# Changing a minibinder against a PA14 domain-containing protein

The target was a PA14 domain-containing protein from Hyphomicrobiales.

Target sequence: MHRRHAIIALCTLLAAPLSAAAQTPIAGLKPADPQPTADKLAAGLAVNYHFDFTTNISKLNENGKTVGAPITHLEWDMGSGKVLTSDKDDGVQAHIFGFIRFPAPGTYVFEVNSNDGVRLEIGGKKIWEDGDVHADRLSPAIPVAVPSAGLYPIKILYFERKNTATLEVFWALPGGKRSSIPADAIVHLKR

Starting binder: QSPTSRRIIAEMRRLQAQSDAKLAEIEAAGISADDDEGWAEFDSLMDQWYAAKGRLREERRREQ

In silico complex, binder last:
């Protein structure tokens, strides 16, 4: 789609660059310290659920008492069915947590699509928040500076009030295109 | 992008604008999250938006 002045420079300048050049990557992410060893980890992210209605992420109960089955992928287009790994269709508040594995240092680009509200934190930094009730709403491209390869704490707070639910998190590796976050990139401490 | 995809996208934008306006009314009125009647119009708009999303996905598959 994009037409570049590529050949004048091996380094191509494309139409999008002004916007991208003006955005400073989110920095200061802290990797897990110590790095968890494989024998302490299980696949997917852990989740605790609270079942009640809310209209804003700021009112979400992070201390839900229902332990859900792990979240093994981050692309959930759930329609009006069950929300995530819960057995509920509506009034779901999720505290999703564990670690995300970055295979290399560099600038990753994140995009988050949510219905209803969401907050994404990685390495102690807020990456995105869109915390009210809404239909599917895609974040802008969010550059994130990852200082070293390895596991970083990740927290996703998510709620769905009623009707349809969507939670999708995408990344682009440094220099790469937007893609799915692979299943082996998300793990949690065995519970 | 086909003319059909563009029309579906325009419909989705209209539905989102209507739902944003309704949400502002709901918040200003202090309607509780579980008040089914108070949210009925908003919920209907969201259902229509989701249905349009499905139609757009199918149309883009055909454009391949």
């Amino acid at each position: 789609m994009h037409r570049r002045h590529a050949i004048i420079a091996l380094c191509t300048l494309l139409a999008a660059p002004l916007s991208a050049a003006a955005q400073t990557p989110i920095a200061g992410l802290k990797p897990a310290d110590p790095q968890p060893t494989a024998d302490k980890l299980a696949a997917g992210l852990a989740v605790n659920y609270h079942f009640d209605f809310t209209t804003n992420i700021s009112k979400l109960n992070e201390n839900g008492k229902t332990v859900g089955a792990p979240i093994t992928h981050l692309e959930w287009d759930m329609g009006s069915g069950k929300v995530l790994t819960s057995d509920k269709d509506d009034g779901v508040q999720a505290h999703i947590f564990g670690f995300i594995r970055f295979p290399a240092p560099g600038t990753y680009v994140f995009e988050v699509n949510s219905n209803d509200g969401v907050r994404l934190e990685i390495g102690g930094k807020k990456i995105w928040e869109d915390g009210d009730v809404h239909a599917d709403r895609l974040s802008p491209a969010i550059p994130v500076a990852v200082p070293s390869a390895g596991l970083y704490p990740i927290k996703i707070l998510y709620f769905e009030r009623k009707n349809t639910a969507t939670l999708e998190v995408f990344w682009a590796l440094p220099g790469g295109k937007r893609s799915s976050i692979p299943a082996d990139a998300i793990v949690h401490l065995k519970r | 992008q086909s003319p059909t995809s563009r029309r579906i996208i325009a419909e989705m934008r209209r539905l989102q604008a209507q739902s944003d306006a309704k949400l502002a009314e709901i918040e200003a009125a202090g309607i509780s999250a579980d008040d089914d009647e108070g949210w009925a119009e908003f919920d209907s708009l969201m259902d229509q938006w989701y249905a349009a999303k499905g139609r757009l996905r199918e149309e883009r598959r055909r454009e391949q």

Every structure and every effect on binding described here was computed rather than measured.

## 1. W49F

The complex bearing W49F was predicted to be far tighter than the starting one, and the change was kept. In binder helix 2, the tryptophan had rested against target A135 and D136. Phenylalanine preserved both contacts and also met target L14, as did binder M12. The smaller ring may simply have fitted this surface better.

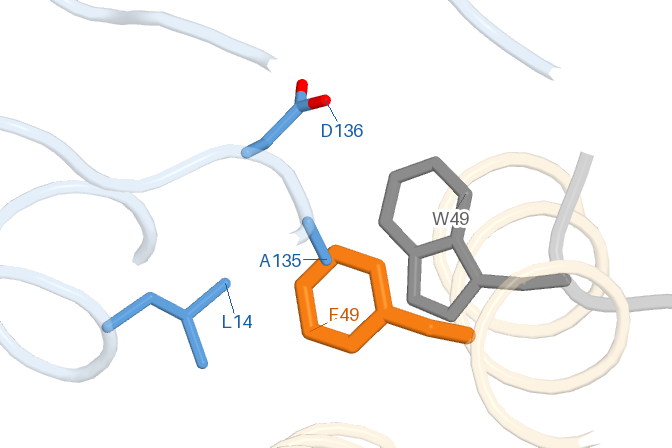
W49F beside target L14, A135 and D136, with the old side chain gray, the new one orange and target residues blue. Throughout, dashed lines are the polar contacts of just the one model drawn; the discussion ignores those that don't recur across predictions.

## 2. F42Y

F42Y rendered the binder less potent in the prediction and was dropped. Either ring at this helix 2 position touched target V133, but with the added hydroxyl the binder shifted, and its M12 and F49 both lost target L14. That rearrangement may explain the cost.

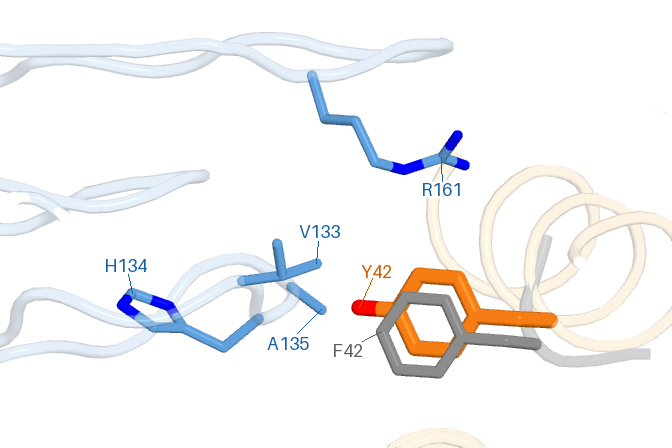
F42Y with target V133, H134, A135 and R161.

## 3. L23F+A24R+F42Y

The binder with L23F+A24R+F42Y was a stronger predicted hit than the best design so far, and all three changes were carried forward. In helix 1, L23 had touched only target D132, whereas F23 also reached T55 and V133. Position 24 made no lasting contact before or after, and Y42 stayed against target V133. Elsewhere, binder A33 and Y50 gained contacts while M12, M46 and K53 lost some.

The broader reach of F23 is a plausible cause, but it was not tested alone. Evidently F42Y, unfavorable by itself, could be accommodated in this company.

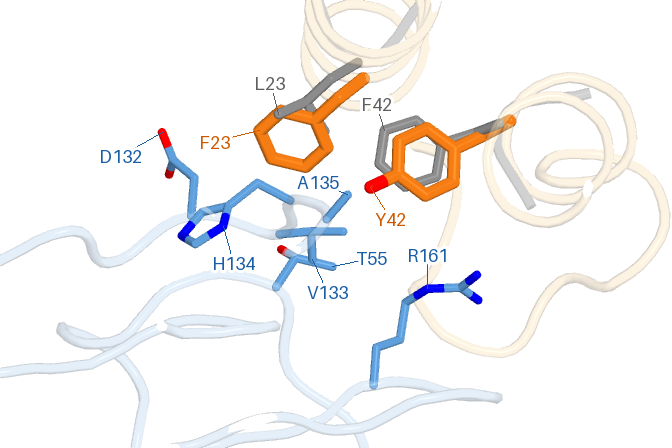
L23F and F42Y with nearby target residues, including T55, D132 and V133.

## 4. K53N

With K53N, the modelled complex was far looser than with the best design so far. The helix 2 lysine had formed salt bridges with target D77 and D136. The short, neutral asparagine lost both and touched target L10 instead. New contacts from binder M12 and R60 to target L14 and L13 apparently could not replace that charge pairing, and K53 stayed.

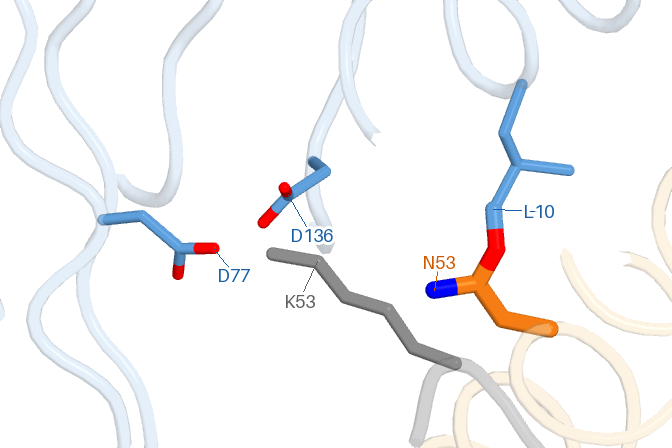
K53N with target L10, D77 and D136.

## 5. R57V

R57V left predicted potency about the same and was not adopted. The arginine, a turn along helix 2 from K53, had also paired with target D77, while valine found no steady partner. This salt bridge seemed dispensable, perhaps because K53 still engaged the same carboxylate.

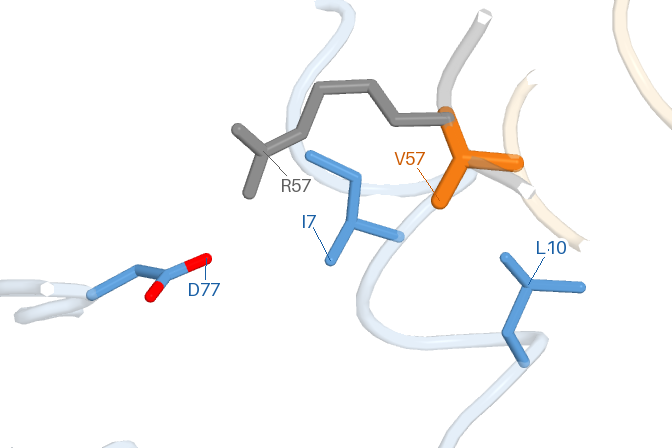
R57V with target I7, L10 and D77.

## 6. Y50N

The Y50N mutant was computed to be a stronger hit and became the best design so far. From helix 2, the tyrosine had hydrogen-bonded to target N115 and D136 and lain against A135, D136 and T164. Asparagine kept only T164, now with a hydrogen bond. The binder shifted, and its K53 settled against target D136. Removing the bulky ring may have let the helix seat better, even though this position now touched less of the target.

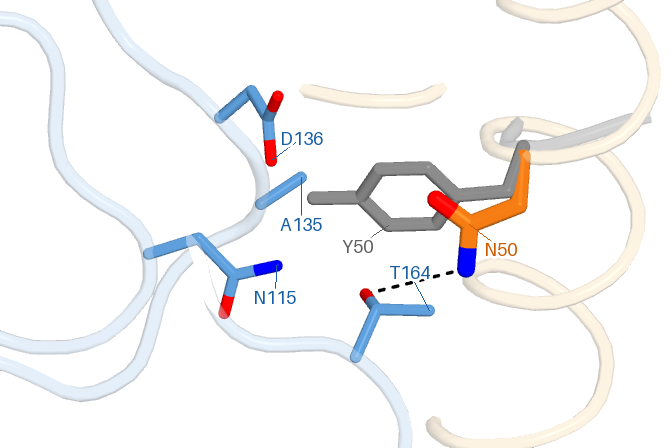
Y50N with target N115, A135, D136 and T164.

## 7. A33R

The complex carrying A33R was expected to be looser than that of the best design so far. In the binder's loop, alanine had nestled against target F53, T54 and R161, with a backbone hydrogen bond to R161. Arginine gained a salt bridge to target D52 and a hydrogen bond to the F53 backbone, but gave up T54 and R161, and binder D34 lost F53. The long side chain probably disturbed the loop's fit, and alanine was retained.

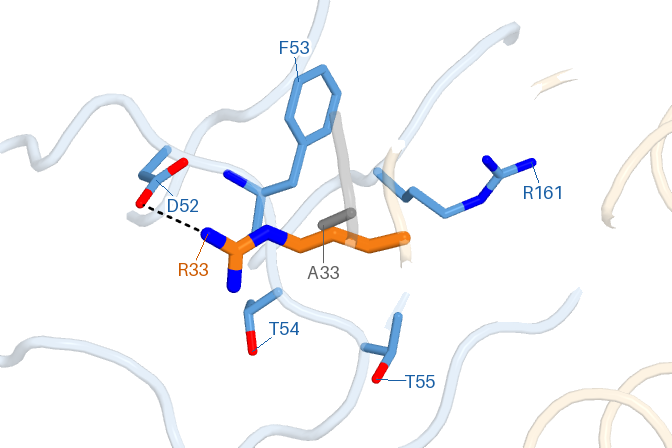
A33R with target D52, F53, T54, T55 and R161.

## 8. D36Y

D36Y lowered the binder's computed potency and was discarded. Early in helix 2, the aspartate had formed a salt bridge with target K162. Tyrosine instead leaned on target F53 and K162, and binder D43 picked up a bridge to that lysine. Neither gain appeared to make up for the missing charge at position 36.

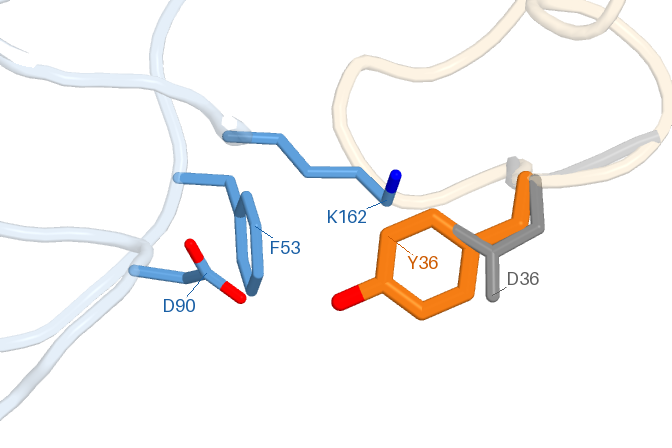
D36Y with target F53, D90 and K162, the old binder overlaid on the new pose.

## 9. A33G

The binder with A33G was a predicted hit comparable to the best design so far, which stood. Glycine kept the loop's backbone hydrogen bond to target R161 but lost the packing against F53, T54 and R161. The binder moved, and its F23 left target T55. The alanine methyl group seemed to contribute little overall.

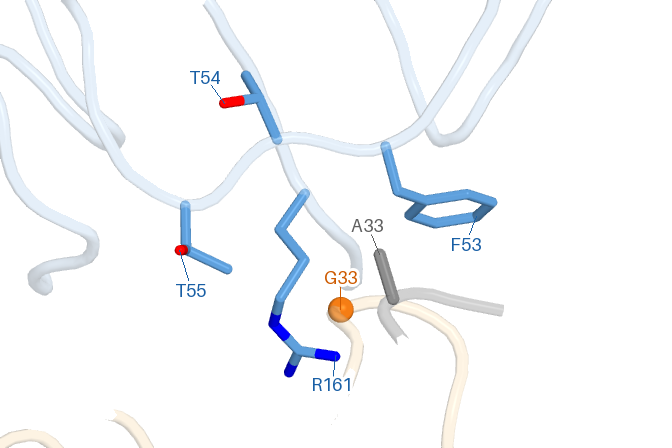
A33G with target F53, T54, T55 and R161.

## 10. F49E

F49E gave a far looser predicted complex than the best design so far and was rejected. The helix 2 phenylalanine had covered target A135 and D136, whereas glutamate touched only A135, in a shifted pose. Losing the ring and bringing a negative charge near D136 probably both hurt.

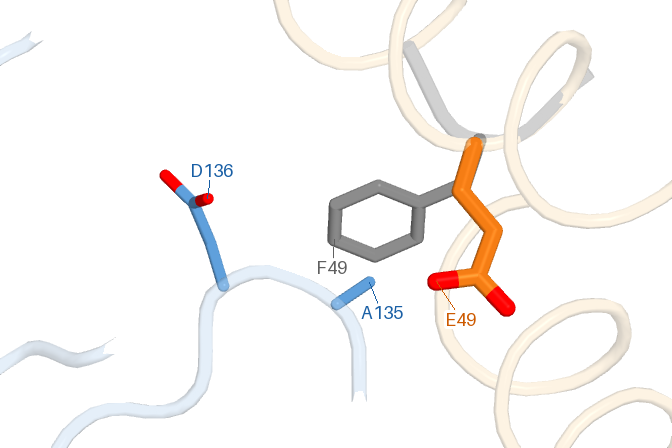
F49E with target A135 and D136.

## 11. D20E+D34A+F49I

D20E+D34A+F49I made the binder less potent in the model, and none of the changes was kept. E20 in helix 1 preserved the salt bridge to target R137, and A34 in the loop still touched target F53. I49 held target A135 but lost D136. As the binder moved, its M46 gained target N163, but F23 left T55, N50 lost its hydrogen bond to T164, and K53 no longer lay against D136. I would suspect the missing ring at 49, though this mutant could not isolate it.

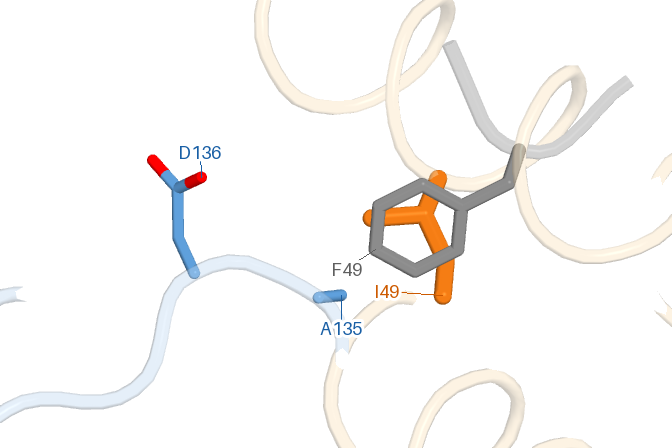
F49I with target A135 and D136.

## 12. K53R

The K53R mutant was a weaker predicted hit than the best design so far, so lysine remained. Arginine made the same salt bridges from helix 2 to target D77 and D136, and the contacts do not explain the loss. The binder did shift, perhaps to accommodate the broader guanidinium group.

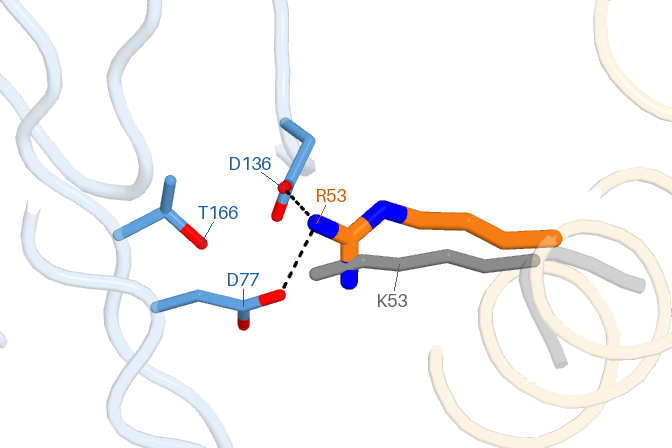
K53R with target D77, D136 and T166.

## 13. D43E+M46Q+N50M

The complex with D43E+M46Q+N50M was modelled as far looser than that of the best design so far, and these helix 2 changes were dropped. E43 kept the salt bridge to target R161 and the hydrogen bond to N163. Q46 left target A135 for N163 and a hydrogen bond to T164, while M50 still touched T164 but no longer hydrogen-bonded to it. Binder F23 also lost target T55. Exchanging the nonpolar and polar roles of positions 46 and 50 may have been costly, but no single change can be blamed.

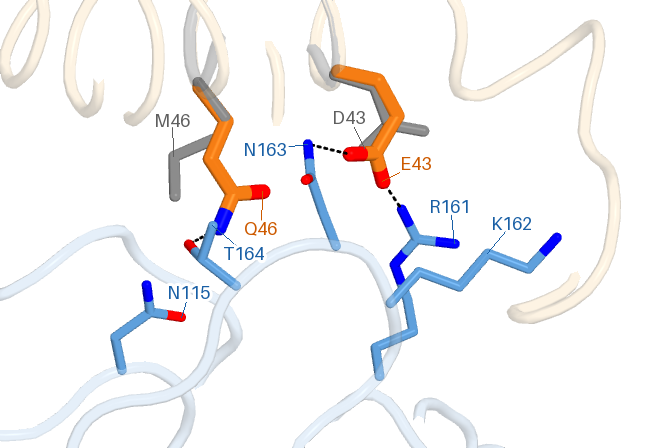
M46Q and D43E near target R161, N163 and T164, the old binder overlaid on the new pose.

## 14. D36M

D36M reduced the binder's expected potency and was set aside. Methionine lay alongside target K162 without the salt bridge, and the binder repositioned. Tyrosine had also fared worse here, which suggested that this end of helix 2 benefited from a negative charge facing the lysine.

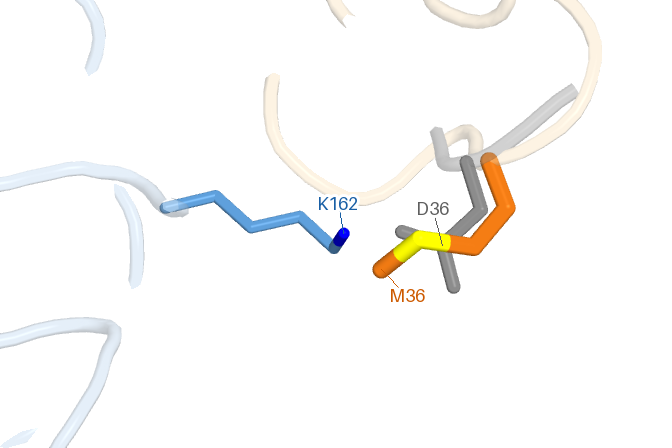
D36M with target K162, the old binder overlaid on the new pose.

## 15. D34P

With D34P, the binder was computed to be a hit on a par with the best design so far, which was retained. Proline touched target F53 as aspartate had. The pose changed, and its loop neighbor A33 lost target F53, T54 and the backbone hydrogen bond to R161. As with A33G, the loop's exact contacts seemed negotiable.

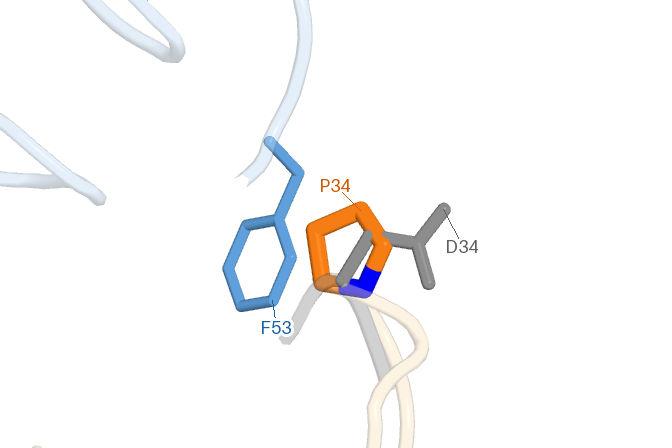
D34P with target F53, the old binder overlaid on the new pose.

## 16. D43L

The D43L complex was predicted to be about as tight as that of the best design so far, and the change was not kept. Leucine gave up helix 2's salt bridge to target R161 and hydrogen bond to N163, and simply rested against N163. Those polar bonds may have barely repaid the cost of stripping water from the aspartate.

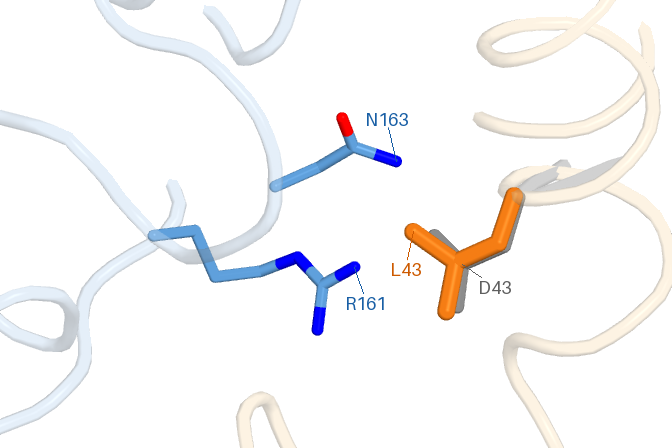
D43L with target R161 and N163.

## 17. F23L+W39F+Y42H

F23L+W39F+Y42H rendered the binder less potent by prediction and was not carried forward. L23 in helix 1 kept target D132 and V133 but lost T55. In helix 2, F39 kept target T55 and R161 but lost V133, which H42 only grazed. The binder shifted, and its M46 gained target H134. Together, the smaller side chains probably left V133 too thinly covered.

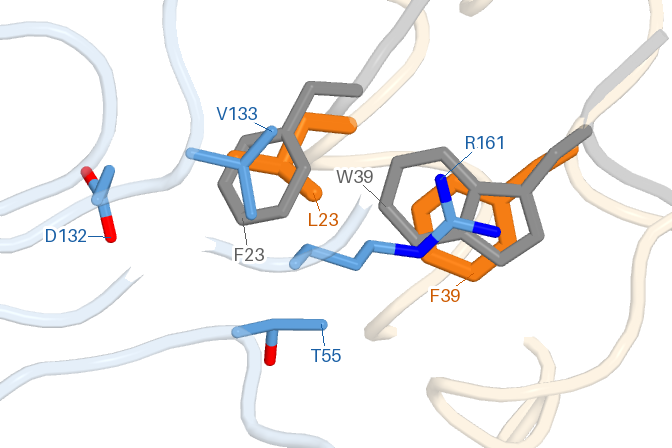
F23L and W39F with target T55, D132, V133 and R161.

## 18. D20E+W39Y+Y42D

The binder with D20E+W39Y+Y42D was a far weaker predicted hit than the best design so far. E20 still paired with target R137 and now lay against it too. Y39 held target T55 and R161 but lost V133, and D42 scarcely reached that valine. Again the binder moved and its M46 met target H134. Thinning the aromatic cluster while placing a carboxylate beside a nonpolar residue could explain the large loss, though the changes were not separated.

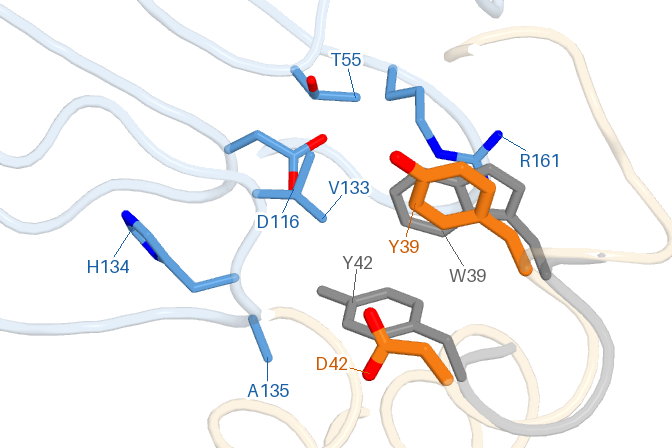
W39Y and Y42D with nearby target residues, including T55, V133 and R161.

## The final design and what the target favors

The best design was mutant 6, carrying L23F+A24R+F42Y+W49F+Y50N. It was predicted to bind far better than the start, with a confidently modelled interface.

Final sequence: QSPTSRRIIAEMRRLQAQSDAKFREIEAAGISADDDEGWAEYDSLMDQFNAAKGRLREERRREQ

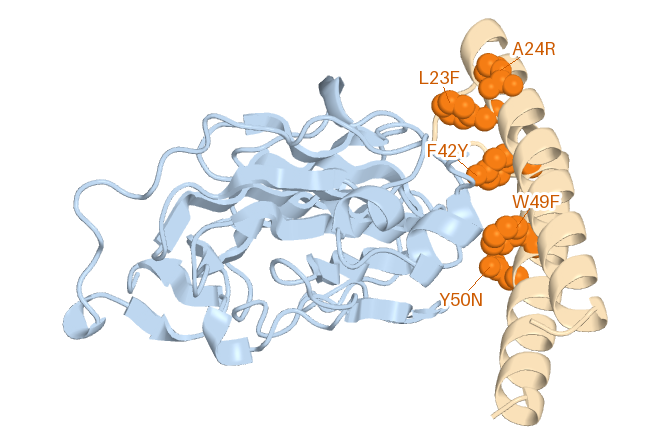
The final complex, with the target pale blue, the binder pale orange and side chains that differ from the start as orange spheres.

The predictions favor aromatic cover over the target loop running from D132 to D136. Binder F23, W39 and Y42 surrounded target V133, although the support for this cluster came from combined changes. At binder position 49, against target A135 and D136, phenylalanine did best of the residues tried. At 50, a small asparagine bonded to target T164 was preferred to tyrosine.

They also favor two particular charges on the binder: lysine at 53, paired with target D77 and D136, and aspartate at 36, facing target K162. The salt bridges from binder D43 and R57 appeared expendable, and the loop tolerated glycine at 33 or proline at 34.

The predictions argue against an acid at 49, arginine at 33, an uncharged residue at 36, shrinking the rings around target V133, and replacing K53, even with arginine.